# Tuning a nanobody against a DUF3052 family protein

The starting design is a nanobody (VHH) directed at a DUF3052 family protein from Caulobacteraceae. Every structure and binding outcome described here is computed, not measured.

Target sequence: MAVVSTKSRMDKIGVKGGMRVAVMGVKDPTLSAELAEQGAVPVAELGNLDILFYAADSAEALARIDALVPMLADKGALWVVSAKGKSAIVKGAEVIEAAKAKGLIDNKVVAFSPTHSSLRFTRAKVAAPDPAEG

Starting nanobody: EVQLVESGGGVVQPGGSLRLSCVASRITVSKSVMAWYRQTPGNQRDWLATIYTSGTIYYADSVKGRFTVSRDNAKNTVYLQMNSLRPEDTALYYCRDPARDYWGQGTLVTVSS

Modelled complex:
């Protein structure tokens, strides 16, 4: 990523002051400091979150995506952080499918670090699509 | 309403094999994410494997190499082939449709000598 072409990672993700933010499994050396600088409220209790950062770098982590939705506020966003490249254990297609199975929709991609990307999910409007009925 | 019916459980000796079936109605398994879980007394349900619509399958480390998921689209059925069974595999086994949060009633597997 070229430094000259980018807003901060926090601005691209849309972290704002007062947001309730949790981080699960993401091992990024500057993320905590960046969140504090934006005025986010880091929370240990996983409920009513405005933003949840979640690492999906293993099969088990991928399988747990469906349990994350109840942790989000109604308009909260799940940001799934996963490794880039051919060596990634978990592929983006399955991340999207896992999240969509629980009524989330993908709507933004942000380069998270040199080694990881992030994908934003929010709840679908009104009601999640029912694939058997659609 | 959606129904998921597991079968194929039973009593087997260590080292044995069983094949579990999950017959679905009112959904199409080939167009659904389908998963297998198990539950031991006093514990939460543990994820075992998920088959995605593409046919890609992910396994928990605890069962990788011993358990295999497949599906038969004509019978609208998902299978769990369990080989090299161990006493710690004793559990109630469930299939699941995560999109609609439906669970089957479970089928009991007991591995004991």
């Amino acid at each position: 990523m070229a430094v000259v072409s980018t807003k901060s990672r926090m601005d691209k993700i849309g972290v704002k002051g007062g947001m309730r933010v949790a981080v699960m499994g993401v091992k990024d050396p500057t993320l905590s400091a960046e969140l504090a600088e934006q005025g986010a409220v880091p929370v240990a209790e996983l409920g009513n979150l405005d933003i949840l950062f979640y690492a999906a770098d293993s099969a088990e982590a991928l399988a747990r995506i469906d349990a994350l939705v109840p942790m989000l506020a109604d308009k909260g966003a799940l940001w799934v952080v996963s490794a880039k490249g051919k060596s990634a254990i978990v592929k983006g297609a399955e991340v999207i499918e896992a999240a969509k199975a629980k009524g989330l929709i993908d709507n933004k991609v942000v380069a998270f670090s040199p080694t990881h990307s992030s994908l934003r999910f929010t709840r679908a409007k009104v009601a999640a699509p029912d694939p058997a009925e659609g | 309403e959606v129904q998921l019916v597991e079968s194929g459980g039973g009593v087997v000796q260590p080292g044995g094999s069983l094949r579990l079936s999950c017959v679905a109605s009112r959904i199409t398994v080939s167009k659904s994410v389908m998963a297998w879980y198990r539950q031991t007394p006093g514990n939460q349900r543990d994820w075992l494997a998920t088959i995605y619509t593409s046919g890609t399958i992910y396994y928990a480390d605890s069962v990788k190499g011993r358990f295999t998921v497949s599906r038969d689209n004509a019978k609208n059925t998902v299978y769990l082939q369990m080989n090299s069974l161990r006493p710690e595999d004793t559990a109630l086994y469930y299939c699941r449709d995560p999109a609609r949060d439906y669970w089957g009633q479970g089928t009991l597997v007991t591995v004991s000598s």

Numbering is sequential along each chain and follows no antibody scheme.

The nanobody lies across two helical stretches of the target. Its framework Trp47 covers target Ala59, Glu60 and Ala63. In CDR2, Tyr52, Thr53, Thr56 and Tyr58 gather around target Leu62, Glu94 and Glu97, with Val33 of CDR1 alongside. In CDR3, Arg96 and Arg100 form salt bridges with target Asp66 and Asp130, respectively.

Each trial alters the binder and is compared with the parent, the best design so far.

## Trial 1: p.Tyr58Arg and p.Arg100Tyr

Adding p.Tyr58Arg and p.Arg100Tyr should make binding much weaker. In the parent, Tyr58 rests against target Ala59 and Leu62 and hydrogen-bonds to Glu94, while Arg100 pairs with target Asp130. The variant cannot be placed reliably. Losing either the ring or the salt bridge could be responsible, and the parent stays.

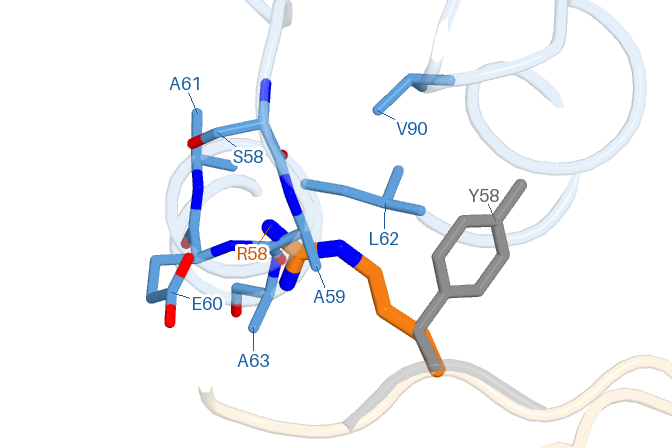
The p.Tyr58Arg variant is laid onto the parent's pose near target Ala59, Leu62 and Val90, with the old side chain gray, the new one orange and target residues blue. Each close-up shows one of several predicted models, with close polar atoms joined by dashes; some don't hold up in repeat predictions, and the text doesn't count them.

## Trial 2: p.Arg100Glu

On its own, p.Arg100Glu is predicted to be very harmful. It puts a negative charge where the binder met target Asp130, and no dependable pose emerges. Both replacements of Arg100 remove its positive charge, suggesting that the starting design relies on this salt bridge. Arginine is kept.

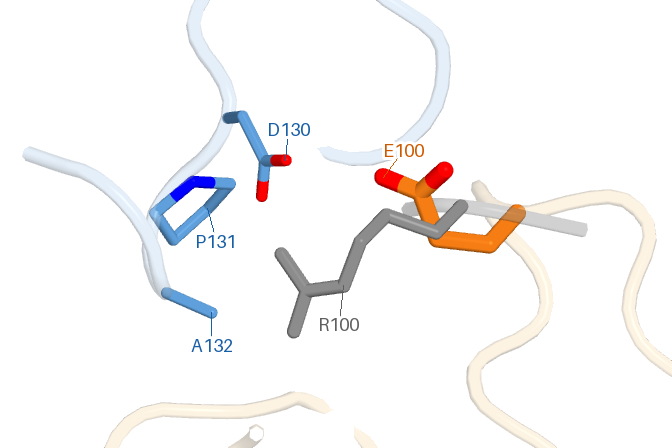
The p.Arg100Glu variant is laid onto the parent's pose beside target Asp130, Pro131 and Ala132.

## Trial 3: p.Thr56Asn

The prediction classes p.Thr56Asn as strongly affinity-enhancing. Thr56 simply leans against target Glu94. Asparagine keeps that contact and adds a hydrogen bond, and binder Ser54 gains one to the same glutamate. An amide is a good donor for a carboxylate, which plausibly explains the gain. This variant becomes the parent.

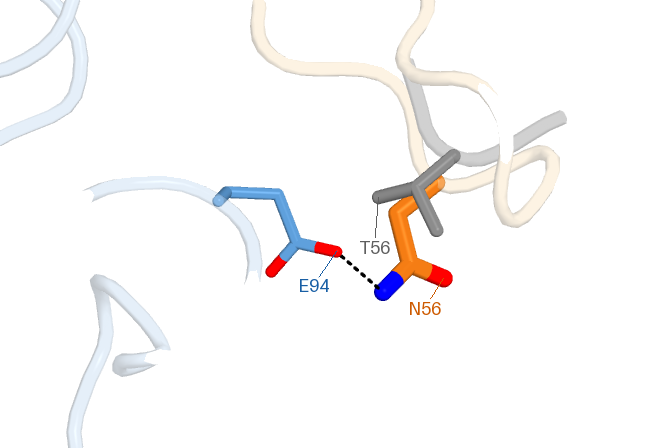
The p.Thr56Asn substitution is shown beside target Glu94.

## Trial 4: p.Tyr59Glu and p.Pro98Leu

Together, p.Tyr59Glu and p.Pro98Leu should tighten binding. Binder position 59 only grazes the target with either side chain. In CDR3, Leu98 keeps proline's backbone hydrogen bond to target Lys102 and also nestles against Asp66, Ala101 and Lys102.

Meanwhile, binder Tyr52 loses touch with target Ala98, and binder Asp101 loses a salt bridge to target Lys102. Leucine's added packing is a plausible benefit, but neither substitution is tested alone. Both are carried forward.

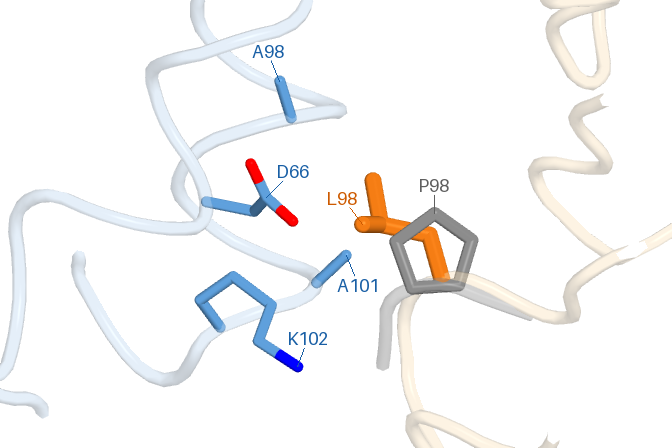
The p.Pro98Leu substitution is shown among target Asp66, Ala98, Ala101 and Lys102.

## Trial 5: p.Arg96Asn

For modelled binding, p.Arg96Asn is harmful. Arg96 bridges to target Asp66, though it also sits near the like charge of Lys102. The shorter, neutral asparagine makes no lasting contact, and binder Leu98 loses Asp66 too. The salt bridge appears to outweigh any repulsion, and Arg96 stays.

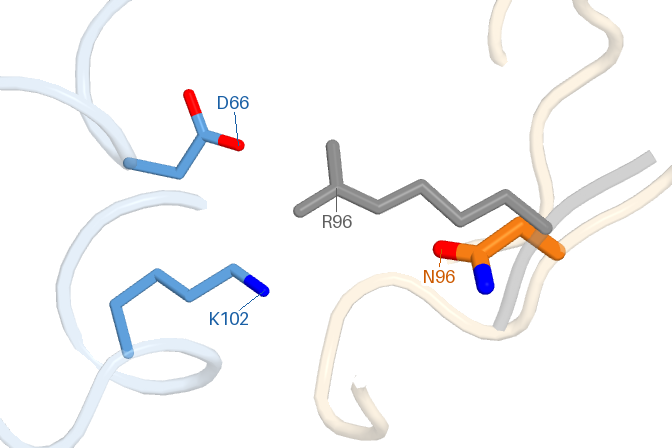
The p.Arg96Asn substitution is shown near target Asp66 and Lys102.

## Trial 6: p.Thr53Glu and p.Glu59Tyr

The pair p.Thr53Glu and p.Glu59Tyr is computed to be strongly affinity-reducing. Thr53 holds target Glu97 through backbone and side-chain hydrogen bonds, whereas binder Glu59 is peripheral. The variant finds no convincing pose. Placing one carboxylate against another at Glu97 is a likely cause, though it is not isolated. The parent stands.

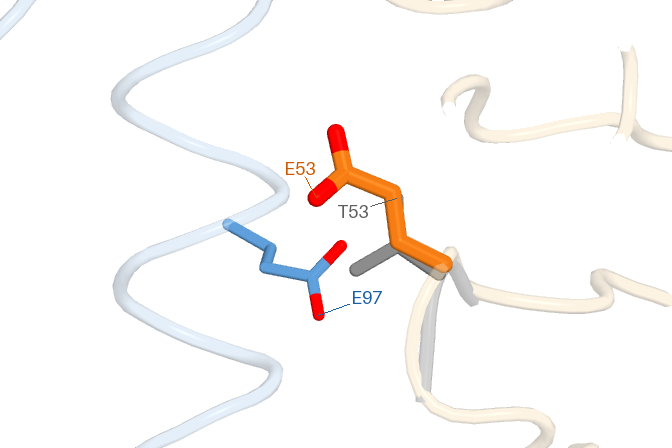
The p.Thr53Glu variant is laid onto the parent's pose next to target Glu97.

## Trial 7: p.Val33Thr and p.Asn56Tyr

Introducing p.Val33Thr and p.Asn56Tyr should weaken binding greatly. Val33 touches target Glu97, and Asn56 hydrogen-bonds to target Glu94. Threonine makes the first contact more polar, while tyrosine brings a large ring to the second. With the variant's placement uncertain, the two effects cannot be separated, and neither substitution is kept.

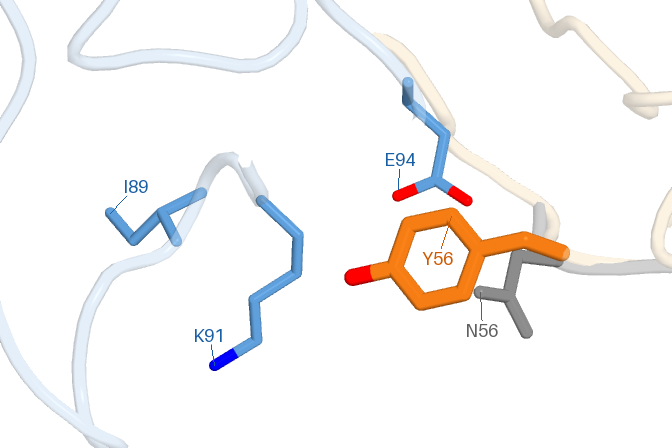
The p.Asn56Tyr variant is laid onto the parent's pose near target Ile89, Lys91 and Glu94.

## Trial 8: p.Tyr52Arg and p.Tyr58Phe

Combining p.Tyr52Arg with p.Tyr58Phe is expected to be very harmful. Tyr52 spans target Leu62, Glu94 and Glu97. In this parent, Tyr58 lies against target Ala59, Leu62, Val90 and Glu94, and hydrogen-bonds to Glu94 and the Lys91 backbone.

Phenylalanine lacks the hydroxyl for those bonds, and arginine replaces a flat ring with a flexible, charged chain. Despite the nearby acids, no trustworthy pose results. Both tyrosines stay.

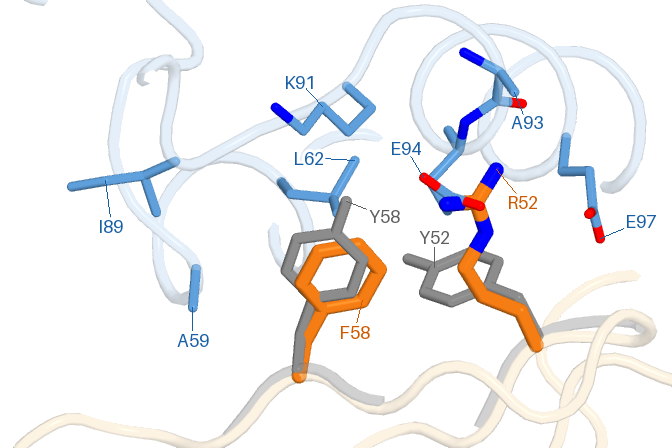
The variant with p.Tyr52Arg and p.Tyr58Phe is laid onto the parent's pose near target Leu62, Lys91, Glu94 and Glu97.

## Trial 9: p.Ser54Tyr and p.Leu98Phe

The variant with p.Ser54Tyr and p.Leu98Phe is predicted to have far lower affinity. Ser54 now just brushes target Glu94 and Glu97, while Leu98 sits against target Asp66, Ala101 and Lys102. Either new ring might fit poorly, but without a reliable pose the contacts cannot say which. The parent is unchanged.

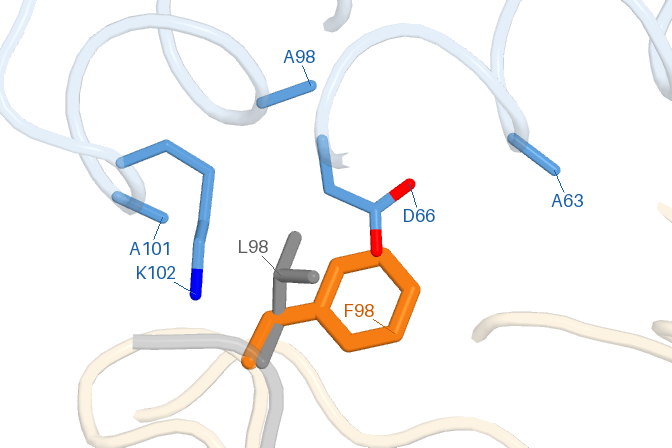
The p.Leu98Phe variant is laid onto the parent's pose among target Asp66, Ala98, Ala101 and Lys102.

## Trial 10: p.Asn56Ile and p.Leu98Trp

Adding p.Asn56Ile and p.Leu98Trp should make binding tighter. Ile56 stays against target Glu94 but gives up the hydrogen bond. Trp98 keeps leucine's contacts and extends to target Ala98, while binder Ala99 gains a backbone hydrogen bond to target Lys102.

Small alanines and the hydrocarbon stem of a lysine can make a good bed for an indole ring. That may offset the lost bond at position 56, although the separate contributions are unknown. This variant becomes the parent.

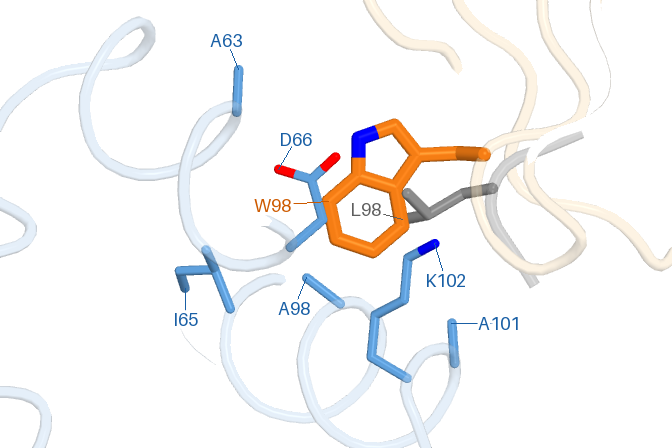
The p.Leu98Trp substitution is shown among target Asp66, Ala98, Ala101 and Lys102.

## Trial 11: p.Tyr52Asn and p.Tyr58Leu

For predicted binding, p.Tyr52Asn with p.Tyr58Leu is severely detrimental. The pair removes both rings from around target Leu62 and Glu94, and leucine cannot supply Tyr58's side-chain hydrogen bonds. The model cannot settle on a pose, perhaps because smaller residues leave this surface poorly covered. The parent is retained.

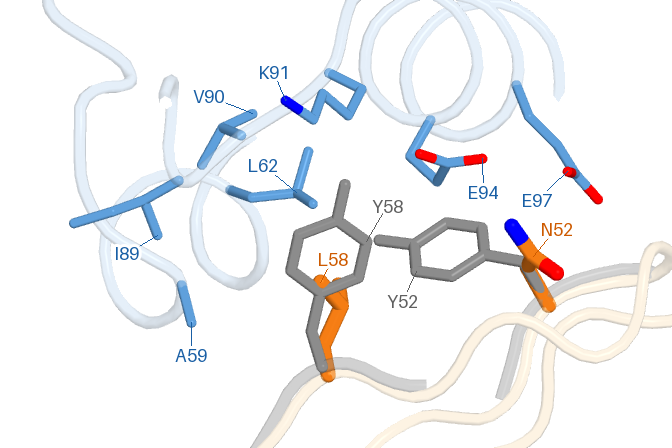
The variant with p.Tyr52Asn and p.Tyr58Leu is laid onto the parent's pose near target Leu62, Val90, Glu94 and Glu97.

## Trial 12: p.Tyr58Lys and p.Ala99Gly

The computation marks p.Tyr58Lys with p.Ala99Gly as strongly affinity-reducing. Lys58 still touches target Ala59 and Leu62, forms a salt bridge with Glu94 and bonds to the Ile89 backbone, but loses Val90 and Lys91. Gly99 keeps its backbone bond to target Lys102 but loses Ala101.

Binder Trp98 gains contact with target Ala63, yet binder Val33 and Thr53 lose their packing against Glu97, as does Tyr52 against Glu94. The new salt bridge seemingly cannot repay this wider loosening. Neither substitution is kept.

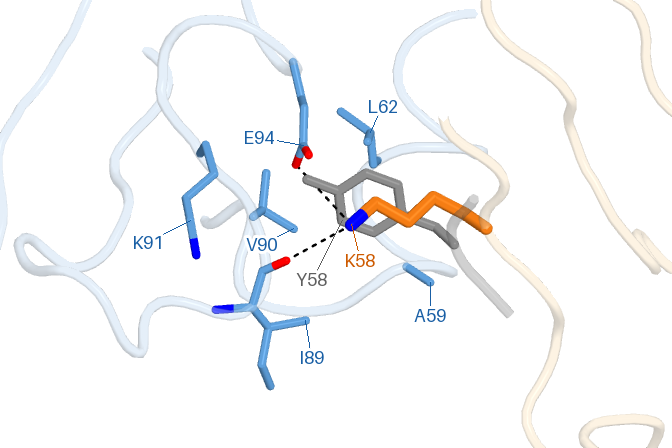
The p.Tyr58Lys substitution is shown near target Ala59, Leu62, Ile89 and Glu94.

## Trial 13: p.Trp98Asp

Introducing p.Trp98Asp should make binding much weaker. Aspartate forms a salt bridge with target Lys102 but surrenders all of tryptophan's packing, and the backbone bonds from binder positions 98 and 99 disappear. Binder Tyr52 also trades target Leu62 for Ala98. This single substitution suggests that covering the patch matters more than pairing with its lysine. Trp98 stays.

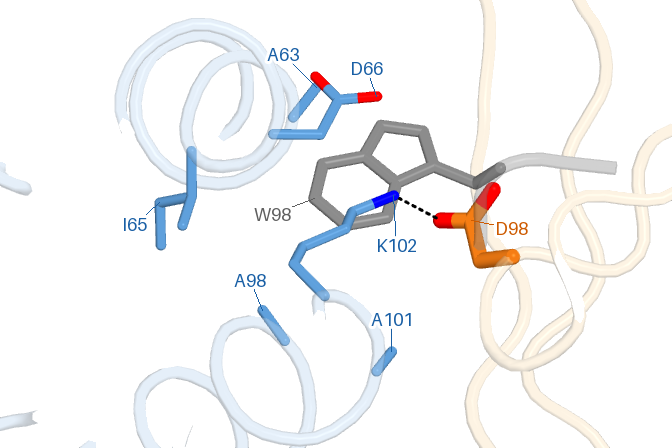
The p.Trp98Asp substitution is shown among target Asp66, Ala98, Ala101 and Lys102.

## Trial 14: p.Tyr52Asn and p.Ile56Thr

Pairing p.Tyr52Asn with p.Ile56Thr is predicted to be very harmful. Both positions contact target Glu94, and Tyr52 also covers Leu62 and Glu97. No credible pose emerges. Since threonine at position 56 is compatible with the starting pose, suspicion falls on the missing ring, without proof. The parent stays.

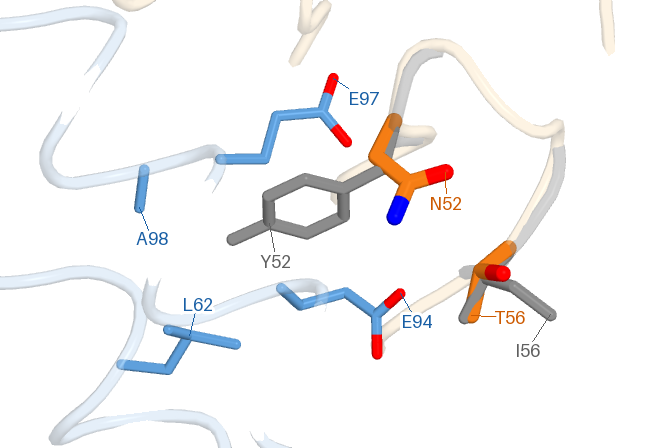
The variant with p.Tyr52Asn and p.Ile56Thr is laid onto the parent's pose near target Leu62, Glu94 and Glu97.

## Trial 15: p.Glu59Tyr and p.Trp98Leu

The pair p.Glu59Tyr and p.Trp98Leu is classed as strongly affinity-reducing in the model. Position 59 remains marginal, while Leu98 holds target Ala101 and Lys102 but misses Asp66 and Ala98. The pose shifts, breaking the hydrogen bonds from binder Tyr58 to target Glu94 and from binder Ala99 to target Lys102.

Leucine appears in an earlier parent, so its effect may depend on the residues at positions 56 and 59. Neither substitution is kept.

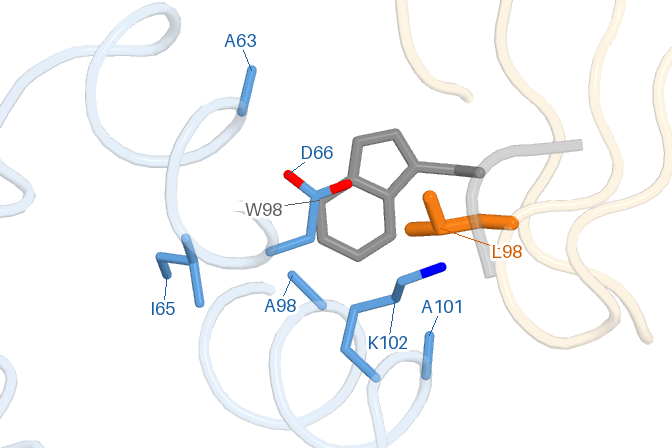
The p.Trp98Leu substitution is shown among target Asp66, Ala98, Ala101 and Lys102.

## The resulting design

The best design comes from trial 10 and differs from the start by p.Thr56Ile, p.Tyr59Glu and p.Pro98Trp. It is predicted to bind far better than the start, with a confidently modelled interface.

Final nanobody: EVQLVESGGGVVQPGGSLRLSCVASRITVSKSVMAWYRQTPGNQRDWLATIYTSGIIYEADSVKGRFTVSRDNAKNTVYLQMNSLRPEDTALYYCRDWARDYWGQGTLVTVSS

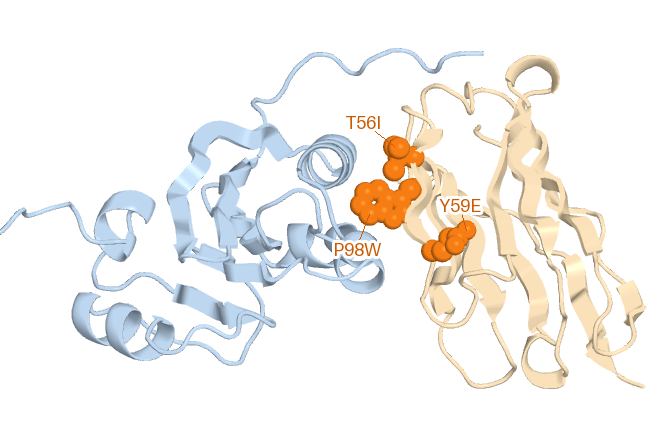
The whole final complex is shown with the target pale blue, the binder pale orange and the side chains that differ from the start as orange spheres.

## What this target wants from a binder

Around target Leu62, Glu94 and Glu97, the predictions favor tyrosines at binder positions 52 and 58 and a small hydrogen-bonding threonine at 53, flanked by Val33 and Trp47. Every variant replacing one of those tyrosines fares much worse, though always with a second substitution. Position 56 accommodates either an asparagine that bonds to Glu94 or, alongside Trp98, an isoleucine that rests against it.

Around target Asp66, Ala98, Ala101 and Lys102, they favor a large hydrophobic residue at binder position 98, with tryptophan in the best design, and an arginine at 96 to pair with Asp66. Arg100 is worth keeping on the evidence of the starting design, although its salt bridge is absent from the final interface.

The predictions argue against placing acids opposite the target's acids, and against trading broad packing for a new salt bridge.